The target is a THAP-type domain-containing protein from Aculeata.

Target sequence: MTRYCYVCHVEQSVQNSHFIFHRIPSNPDRRKKWLEVLKKEKFNGVVCSQHFKPEDYRKLCDKQLLKPEAIPSLNIQ

Starting minibinder sequence: SEKDKKEEEEFMKGLVKTLKRLLSSGKIKPDREGVERVVEKHIKEKGKSEAARKAGEEVIPIIRESVDNFLDFVDNMQ

Predicted starting complex, target first:
Amino acid sequence: MTRYCYVCHVEQSVQNSHFIFHRIPSNPDRRKKWLEVLKKEKFNGVVCSQHFKPEDYRKLCDKQLLKPEAIPSLNIQ
Amino acid sequence: SEKDKKEEEEFMKGLVKTLKRLLSSGKIKPDREGVERVVEKHIKEKGKSEAARKAGEEVIPIIRESVDNFLDFVDNMQ
């Protein structure tokens, strides 16, 4: 199954591996916050890293880890 | 050091591969206890260097904070 960023429609593919693709959280409270900013009632897709602030990330072994409290905020409209 | 970075990377790649395999086969649940147990075992079996052991120990508090957050990281590691 090929997935695309819900917001900007960039394909999750080898060609776009410089983007990180995040699934909507399973935690109900976090999920609700994402749905609110995305203006959706339900959503099981991905949102790519272009829609998160640099400060939404921290490092784990030199790789980017999205903070658990992060909510998509950039170029959502 | 660059040697430490390579050992951390190899440890993490092995851990991610193991987690993906166990989760996709249903042998573990995607919950804190199941994921943490796999990481603890991986540390014991593959954490022979201090760098590898520390990489695994860094992961444990991340899982305890939010297993969903860590599994998102795992999903993005190919």
């Amino acid at each position: 199954m090929t997935r695309y960023c819900y917001v900007c429609h960039v394909e999750q593919s080898v060609q776009n591996s410089h983007f990180i693709f995040h699934r909507i959280p399973s935690n109900p409270d976090r999920r609700k916050k994402w749905l609110e900013v995305l203006k959706k009632e339900k959503f099981n897709g991905v949102v790519c890293s272009q829609h998160f602030k640099p400060e939404d990330y921290r490092k784990l072994c030199d790789k980017q880890l999205l903070k658990p409290e992060a909510i998509p905020s950039l170029n959502i409209q | 050091s660059e040697k430490d970075k390579k050992e951390e990377e190899e440890f993490m790649k092995g851990l991610v591969k193991t987690l993906k395999r166990l989760l996709s086969s249903g042998k573990i649940k995607p919950d804190r206890e199941g994921v943490e147990r796999v990481v603890e075992k991986h540390i014991k079996e593959k954490g022979k260097s201090e760098a590898a052991r520390k990489a695994g120990e860094e992961v444990i508090p991340i899982i305890r904070e939010s297993v969903d957050n860590f599994l998102d990281f795992v999903d993005n590691m190919q």

All structures and effects on binding described here are computed by a model, not measured.

Q: What happens when the binder takes the swap Glu8Pro, in helix 1?

A: The modelled interface deteriorates, and the starting design remains the baseline. Glu8 only grazes the target's Cys61, and proline makes no lasting contact. Farther away, the binder's Asp72 loses its hydrogen bond to the target's His22. Proline lacks the backbone NH that a helix uses for hydrogen bonding, so a disturbed helix is a plausible cause.

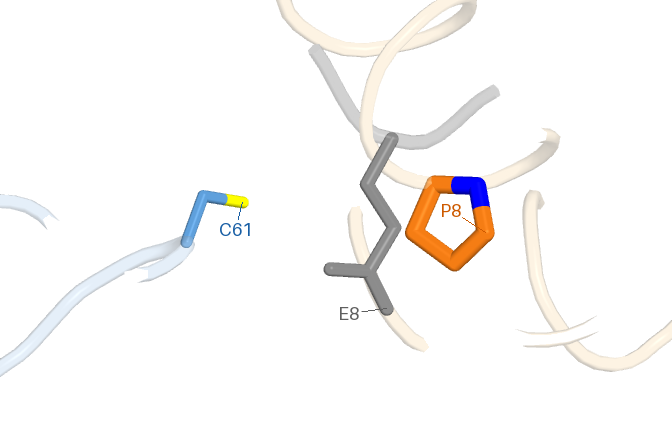
Glu8Pro beside the target's Cys61, with the old side chain in gray, the new one in orange and the target in blue. These views use one predicted model apiece and draw its polar contacts as dashes; a bond that most other predictions lack is treated as absent in the text.

Q: How does Phe73Tyr, in the binder's helix 4, fare?

A: It is predicted to be neutral, so Phe73 stays. Both rings rest against the target's Leu60, Lys63, Gln64 and Leu65, and tyrosine adds a hydrogen bond to the backbone of Leu60. That gain may be offset by the cost of taking a hydroxyl out of water, or by the loss of the bond between the binder's Asp72 and the target's His22.

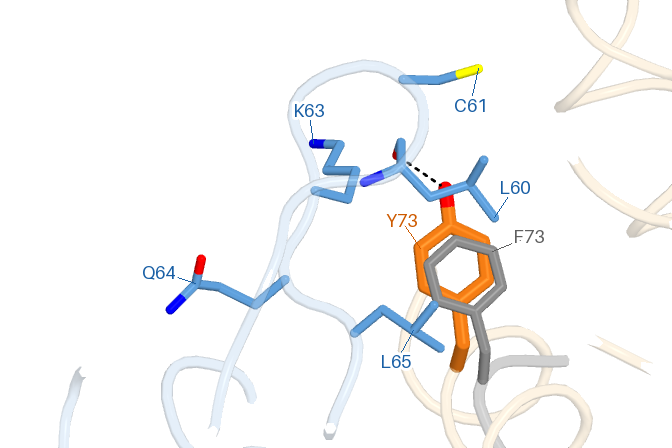
Phe73Tyr with the target's Leu60, Cys61, Lys63, Gln64 and Leu65.

Q: What does Asp72His do, one position earlier in the same helix?

A: Computed binding goes down sharply, and the swap is dropped. Asp72 lies against the target's His22 and hydrogen bonds to it and to the backbone of Arg23. Histidine merely brushes the target's Ile20, and the binder shifts, taking helix 3 off the target's Leu60. A compact carboxylate seems to suit this polar site in a way that a bulkier, mostly uncharged ring does not.

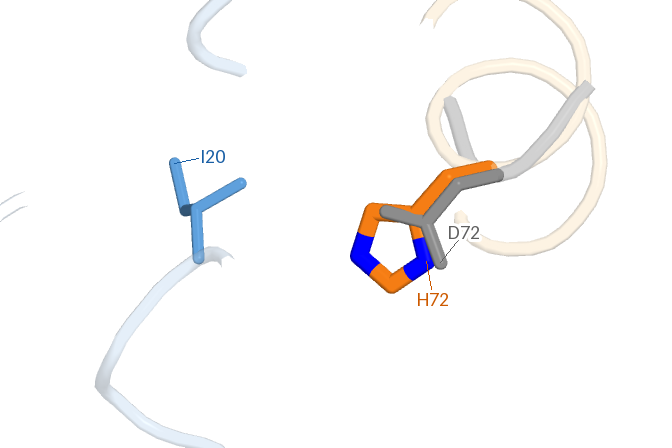
Asp72His near the target's Ile20, with the old binder superimposed on the new pose.

Q: What comes of Ile62Leu, in the binder's helix 3?

A: This swap is predicted to impair binding, so the baseline keeps isoleucine. Ile62 sits against the target's Leu60 and Leu65, and leucine touches both while also reaching Arg58. The two side chains are equal in size and similarly hydrophobic, which points to shape: branching next to the backbone may fit this spot better than branching farther out.

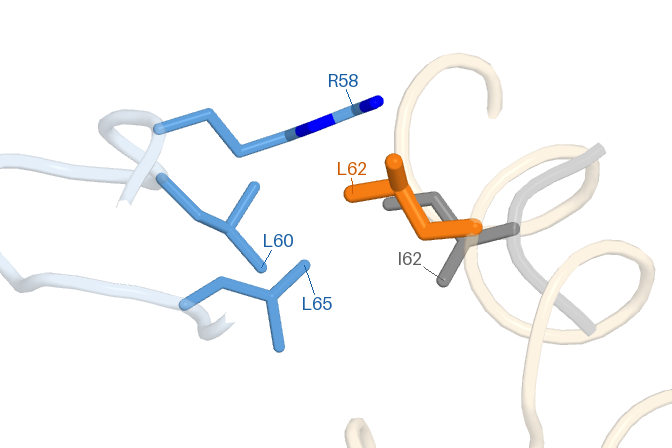
Ile62Leu with the target's Arg58, Leu60 and Leu65.

Q: What about Met77Phe, in the loop at the binder's C-terminus?

A: The modelled interface improves, and this design becomes the baseline. Methionine and phenylalanine both lean on the target's Lys63, but a flat, rigid ring may offer a better surface for the hydrocarbon part of the lysine. Nearby, the binder's Gln78 gains a hydrogen bond to the target's backbone at Ser17, while its Asp72 gives up the one at Arg23.

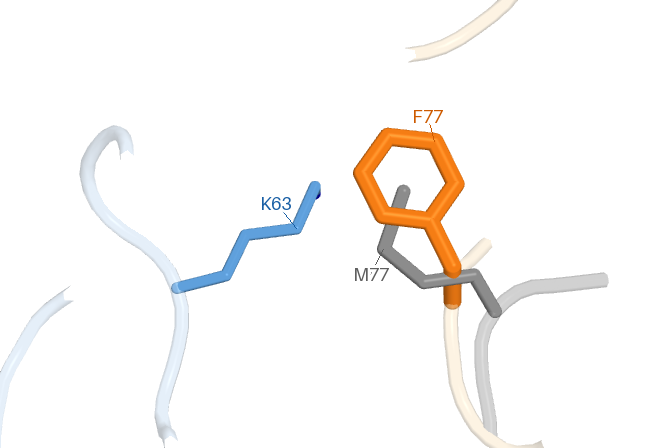
Met77Phe beside the target's Lys63.

Q: How does the binder respond to Val59Phe, in helix 3?

A: The swap is predicted to be strongly deleterious and is discarded. Val59 touches the target's Leu60, and phenylalanine extends that contact to Cys61. However, the binder's Phe70 comes away from the target's Leu60. The large ring probably crowds the side chains gathered around that leucine, costing more than its extra reach provides.

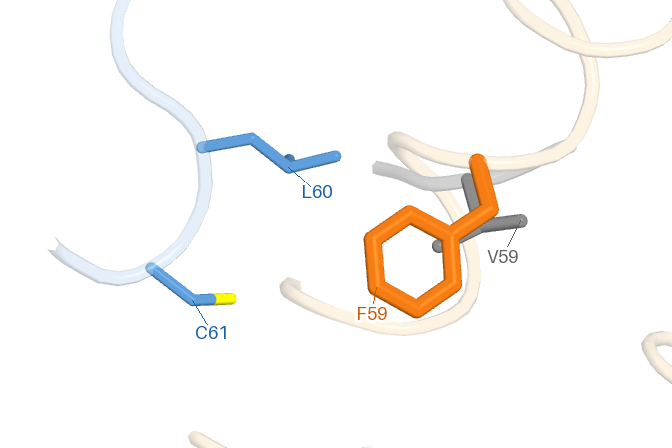
Val59Phe with the target's Leu60 and Cys61.

Q: What is the effect of Ile62Val, a turn farther along that helix?

A: Computed binding holds about level, and Ile62 is retained. Valine preserves the contacts with the target's Leu60 and Leu65, although the salt bridge from the binder's Lys5 to the target's Asp62 disappears. Unlike leucine, valine branches next to the backbone as isoleucine does, which suggests that this shape matters more here than one extra carbon.

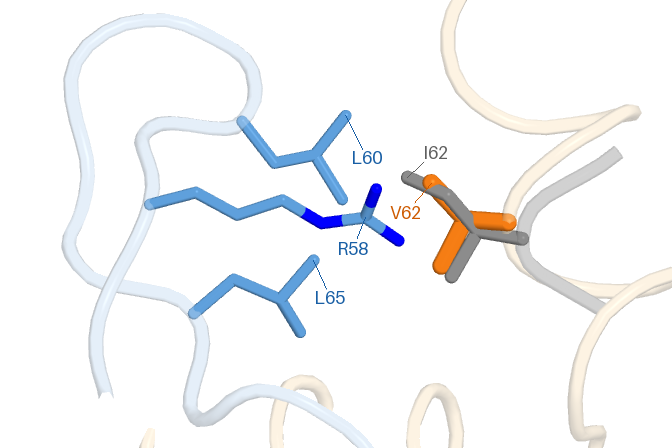
Ile62Val with the target's Arg58, Leu60 and Leu65.

Q: What follows from Lys20Arg, in the binder's helix 1?

A: The modelled interface is essentially unchanged, and the baseline stands. Neither side chain keeps in touch with the target. Exchanging one long, positively charged residue for another away from the interface presumably gives the target little to respond to.

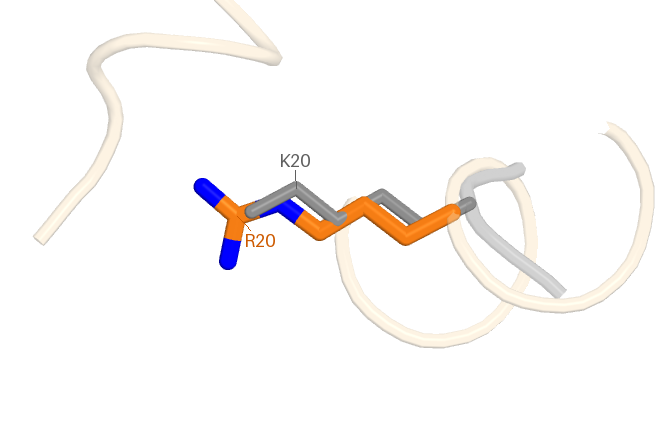
Lys20Arg, with no target residue near enough to be drawn.

Q: How does Phe77Asp, in the binder's terminal loop, turn out?

A: It is predicted to impair binding severely, so Phe77 stays. Aspartate still lies against the target's Lys63 and even forms a salt bridge with it. Elsewhere, the binder's hydrogen bonds to the target's His22 and Ser17 go, and its Glu9 comes near the similarly negative Asp62 of the target. A charge pair that must compete with water seems a poor substitute for a ring covering the lysine.

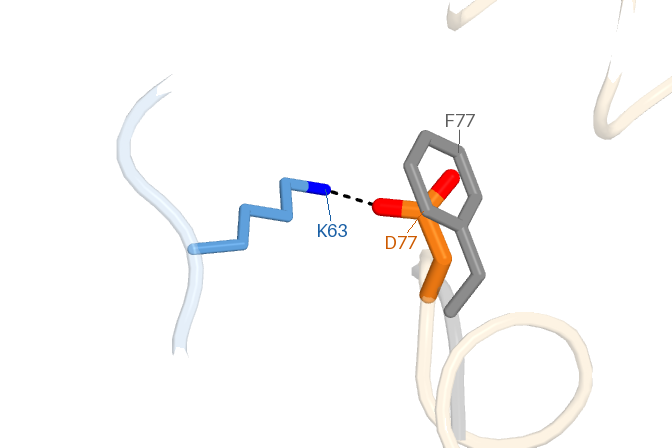
Phe77Asp beside the target's Lys63.

Q: What happens with Asn69Met, in the binder's helix 4?

A: This round is predicted to be neutral and leaves the baseline as it is. Asn69 hydrogen bonds to the backbone of the target's Leu66 and touches Pro68. Methionine gives up the bond but spreads across the target's Pro25, Leu66, Lys67 and Pro68. The broader packing may roughly repay the lost polar contact.

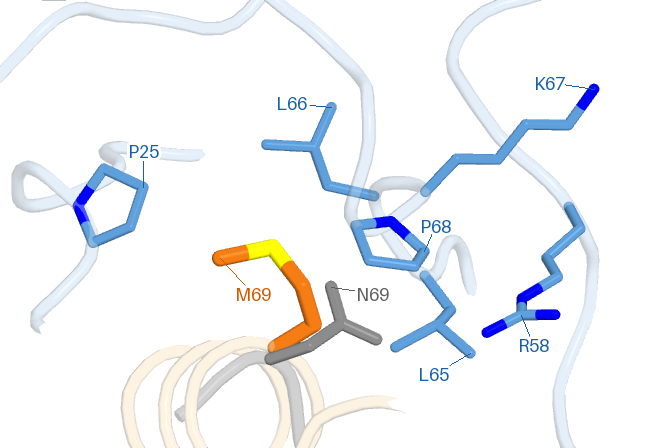
Asn69Met with the target's Pro25, Arg58, Leu65, Leu66, Lys67 and Pro68.

Q: What does Phe73Ile, also in helix 4, do?

A: The modelled interface deteriorates badly, and the swap is rejected. Phenylalanine spans the target's Leu60, Lys63, Gln64 and Leu65, whereas isoleucine reaches only Lys63. The binder's Phe77 also loses its hold on that lysine. Since tyrosine is tolerated here, the position appears to need the breadth of an aromatic ring, which a smaller hydrophobic residue cannot supply.

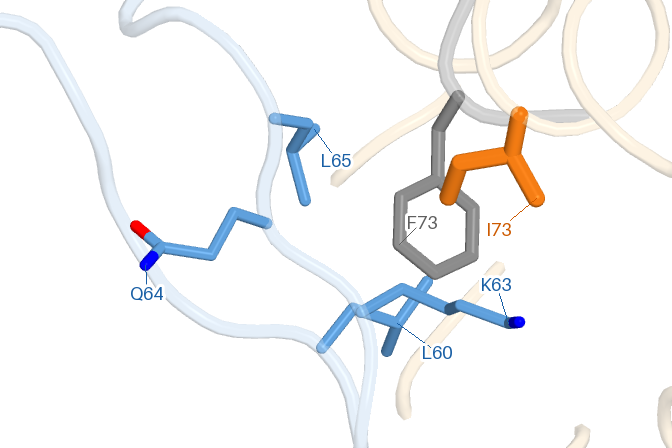
Phe73Ile with the target's Leu60, Lys63, Gln64 and Leu65.

Q: What is the result of Phe77Leu, in the binder's terminal loop?

A: Computed binding goes down, so phenylalanine remains. Leucine keeps the contact with the target's Lys63, but the binder loses its hydrogen bond to the target's backbone at Ser17 and regains the one at Arg23. This resembles the arrangement with methionine. Both aliphatic residues trail phenylalanine, supporting the idea that a flat face suits the lysine.

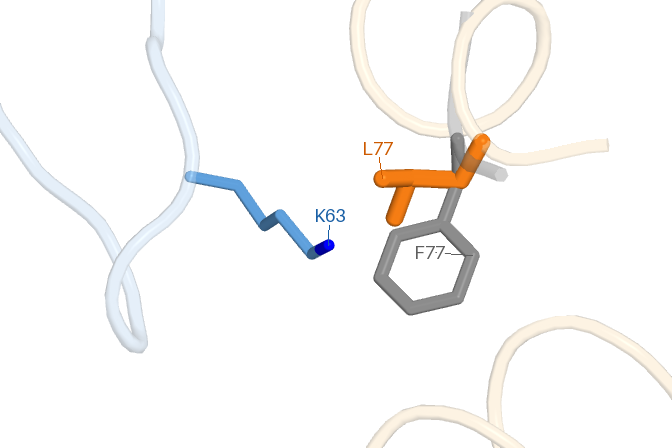
Phe77Leu beside the target's Lys63.

Q: How does Val59Leu, in the binder's helix 3, compare with the baseline?

A: It is predicted to be deleterious and is not kept. Leucine meets the target's Leu60 as valine does, but the binder's neighboring Glu58 no longer touches that residue. With leucine costing something and phenylalanine much more, the likely explanation is that room is limited and extra bulk displaces other binder side chains.

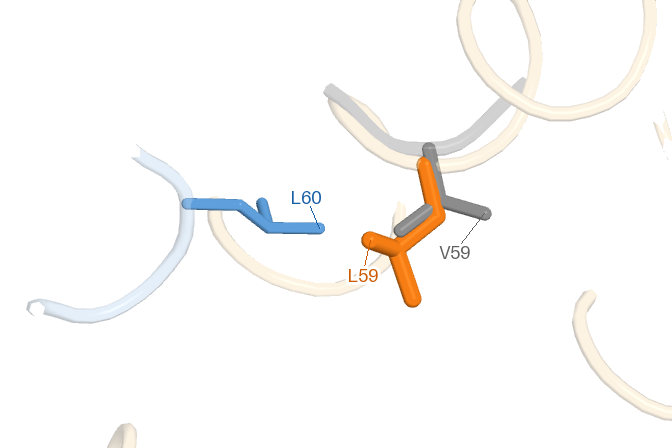
Val59Leu beside the target's Leu60.

Q: And Ile62Phe, in the same helix?

A: Computed binding goes down steeply, and Ile62 stays in place. The ring touches the target's Arg58 and Leu65 but loses isoleucine's contact with Leu60. Both leucine and phenylalanine reach toward Arg58 from this position, and both fare worse than isoleucine. The site seems to favor a compact, beta-branched side chain seated against the two target leucines.

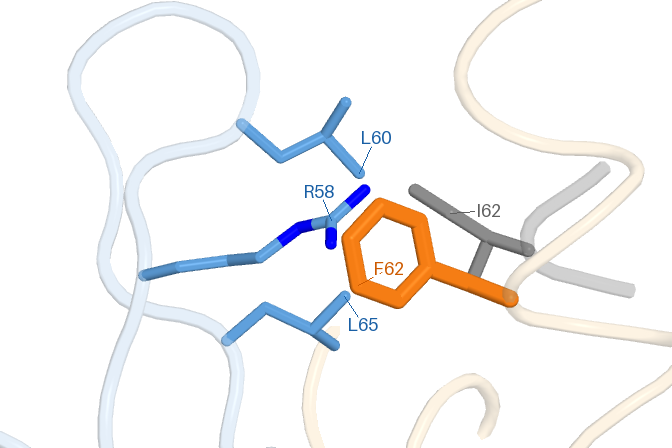
Ile62Phe with the target's Arg58, Leu60 and Leu65.

Q: What comes of Asp75Leu, in the binder's helix 4?

A: The swap is predicted to impair binding greatly and is set aside. Asp75 has only a glancing contact with the target's Arg23, and leucine has no stable partner, yet the binder adopts a different pose. Losing a negative charge near the arginine could contribute, but the contacts do not explain so large an effect.

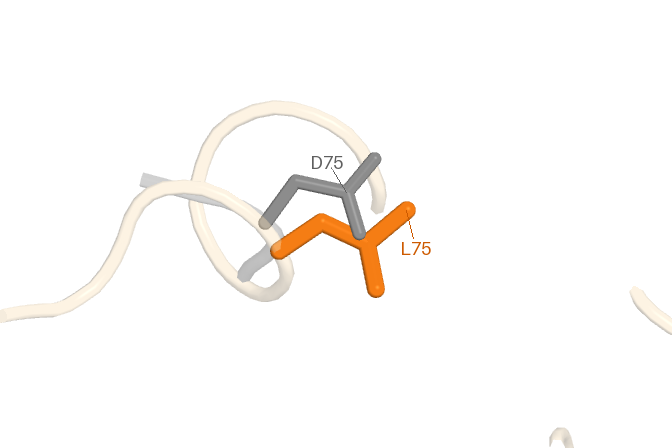
Asp75Leu, with the old binder superimposed on the new pose and no target residue close enough to show.

Q: What about Asn76Phe, at the next binder position?

A: The modelled interface deteriorates markedly, so the baseline keeps Asn76. Asparagine rests on the target's Ile20 and hydrogen bonds to the backbone of Phe21. Phenylalanine touches the target's Ile20 and Lys63, but its ring cannot make that bond. The binder shifts and helix 3 leaves the target's Leu60, much as with Asp72His. The lost bond, the added bulk or both may be responsible.

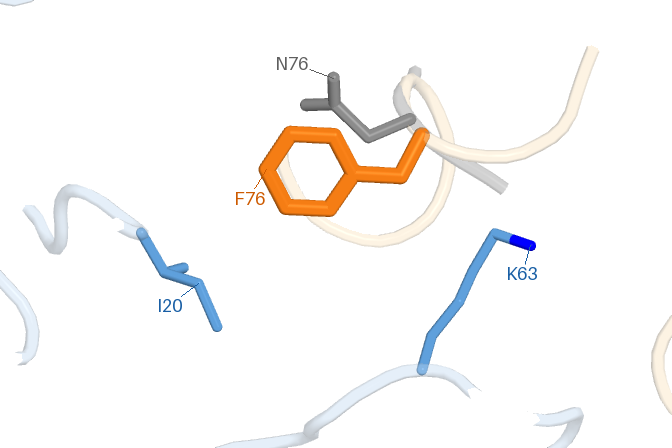
Asn76Phe with the target's Ile20 and Lys63, the old binder overlaid on the new pose.

Q: How does Asn69Ser, earlier in helix 4, fare?

A: It is predicted to improve binding and joins Phe77 in the new baseline. Serine keeps both the hydrogen bond to the backbone of the target's Leu66 and the contact with Pro68. In addition, the binder's Ser66 settles against the target's Pro68, and its Asp68 against the target's Pro25. A shorter side chain may let this stretch sit closer without sacrificing the bond, a combination methionine cannot offer.

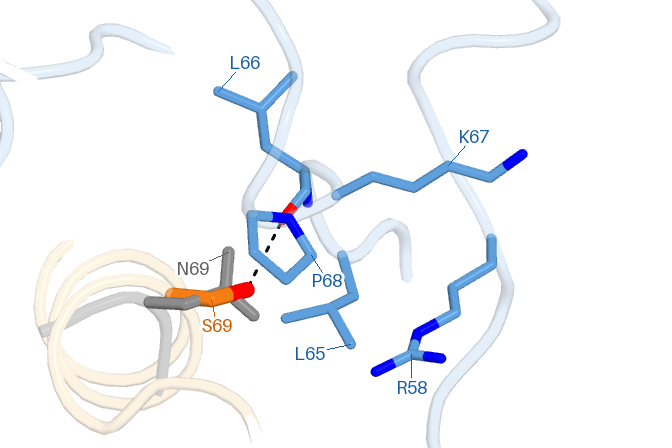
Asn69Ser with the target's Arg58, Leu65, Leu66, Lys67 and Pro68.

Q: What does Glu10Arg, in the binder's helix 1, do?

A: Computed binding stays about the same, and the swap is not carried forward. Neither glutamate nor arginine has a persistent contact with the target from here. That probably explains why even a reversal of charge makes so little difference.

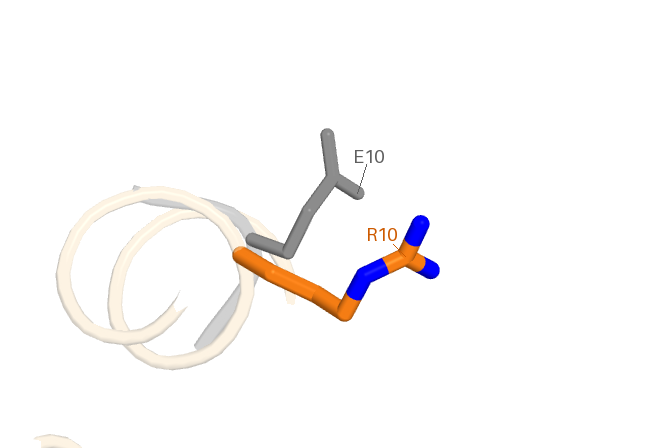
Glu10Arg, with no target residue within drawing range.

Q: What happens with Lys5Asn, near the start of the same helix?

A: The swap is predicted to be neutral, and Lys5 is retained. Although this lysine forms a salt bridge with the target's Asp62 in the starting design, it only skims that residue in the current baseline, as does asparagine. The pairing comes and goes between rounds and seems to contribute little.

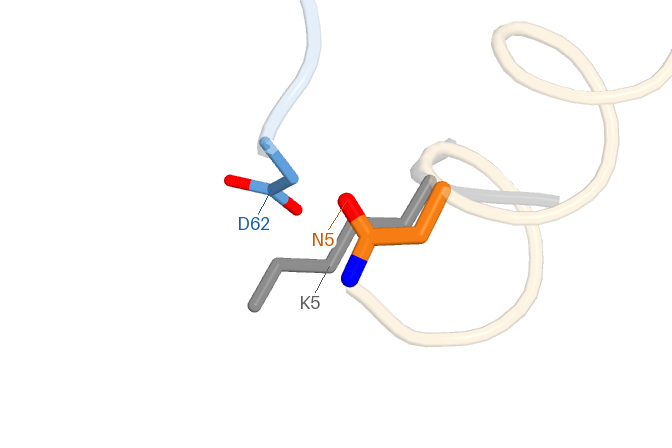
Lys5Asn beside the target's Asp62.

Q: Which design comes out best overall?

A: It is the starting binder with Met77Phe and Asn69Ser. Its computed binding is far better than that of the start, and its interface is predicted with confidence.

Final sequence: SEKDKKEEEEFMKGLVKTLKRLLSSGKIKPDREGVERVVEKHIKEKGKSEAARKAGEEVIPIIRESVDSFLDFVDNFQ

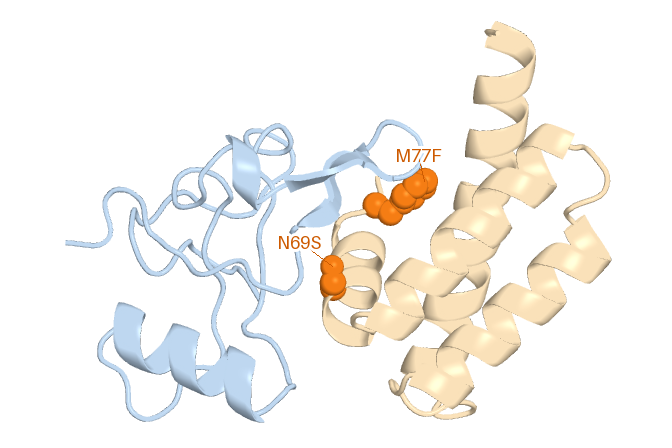
The whole final complex, with the target in pale blue, the binder in pale orange and the side chains from Asn69Ser and Met77Phe as orange spheres.

Q: What does this target want from a binder?

A: The predictions favor a closely fitted hydrophobic cluster on the target's strands, with the binder's Val59, Ile62, Phe70 and Phe73 gathered around the target's Leu60. Among the residues tried, binder position 59 does best with valine and position 62 with isoleucine or valine. Position 73 calls for an aromatic ring, either phenylalanine or tyrosine, and position 77 for phenylalanine against the target's Lys63.

Beside this cluster, they favor small polar side chains on helix 4 that make hydrogen bonds: the binder's Ser69 to the backbone of the target's Leu66, its Asp72 to the target's His22, and its Asn76 to the backbone of the target's Phe21. The binder's Asp75 is also worth keeping, though the reason is unclear. Binder positions 5, 10 and 20 tolerate the swaps tried.

On the binder, the predictions argue against leucine or phenylalanine at 59 and 62, bulky replacements for the polar residues at 72, 75 and 76, loss of the ring at 73 or 77, and proline at 8. An added salt bridge or a wider reach is not enough to raise computed binding here, and a side chain's fit with its neighbors appears to count for more.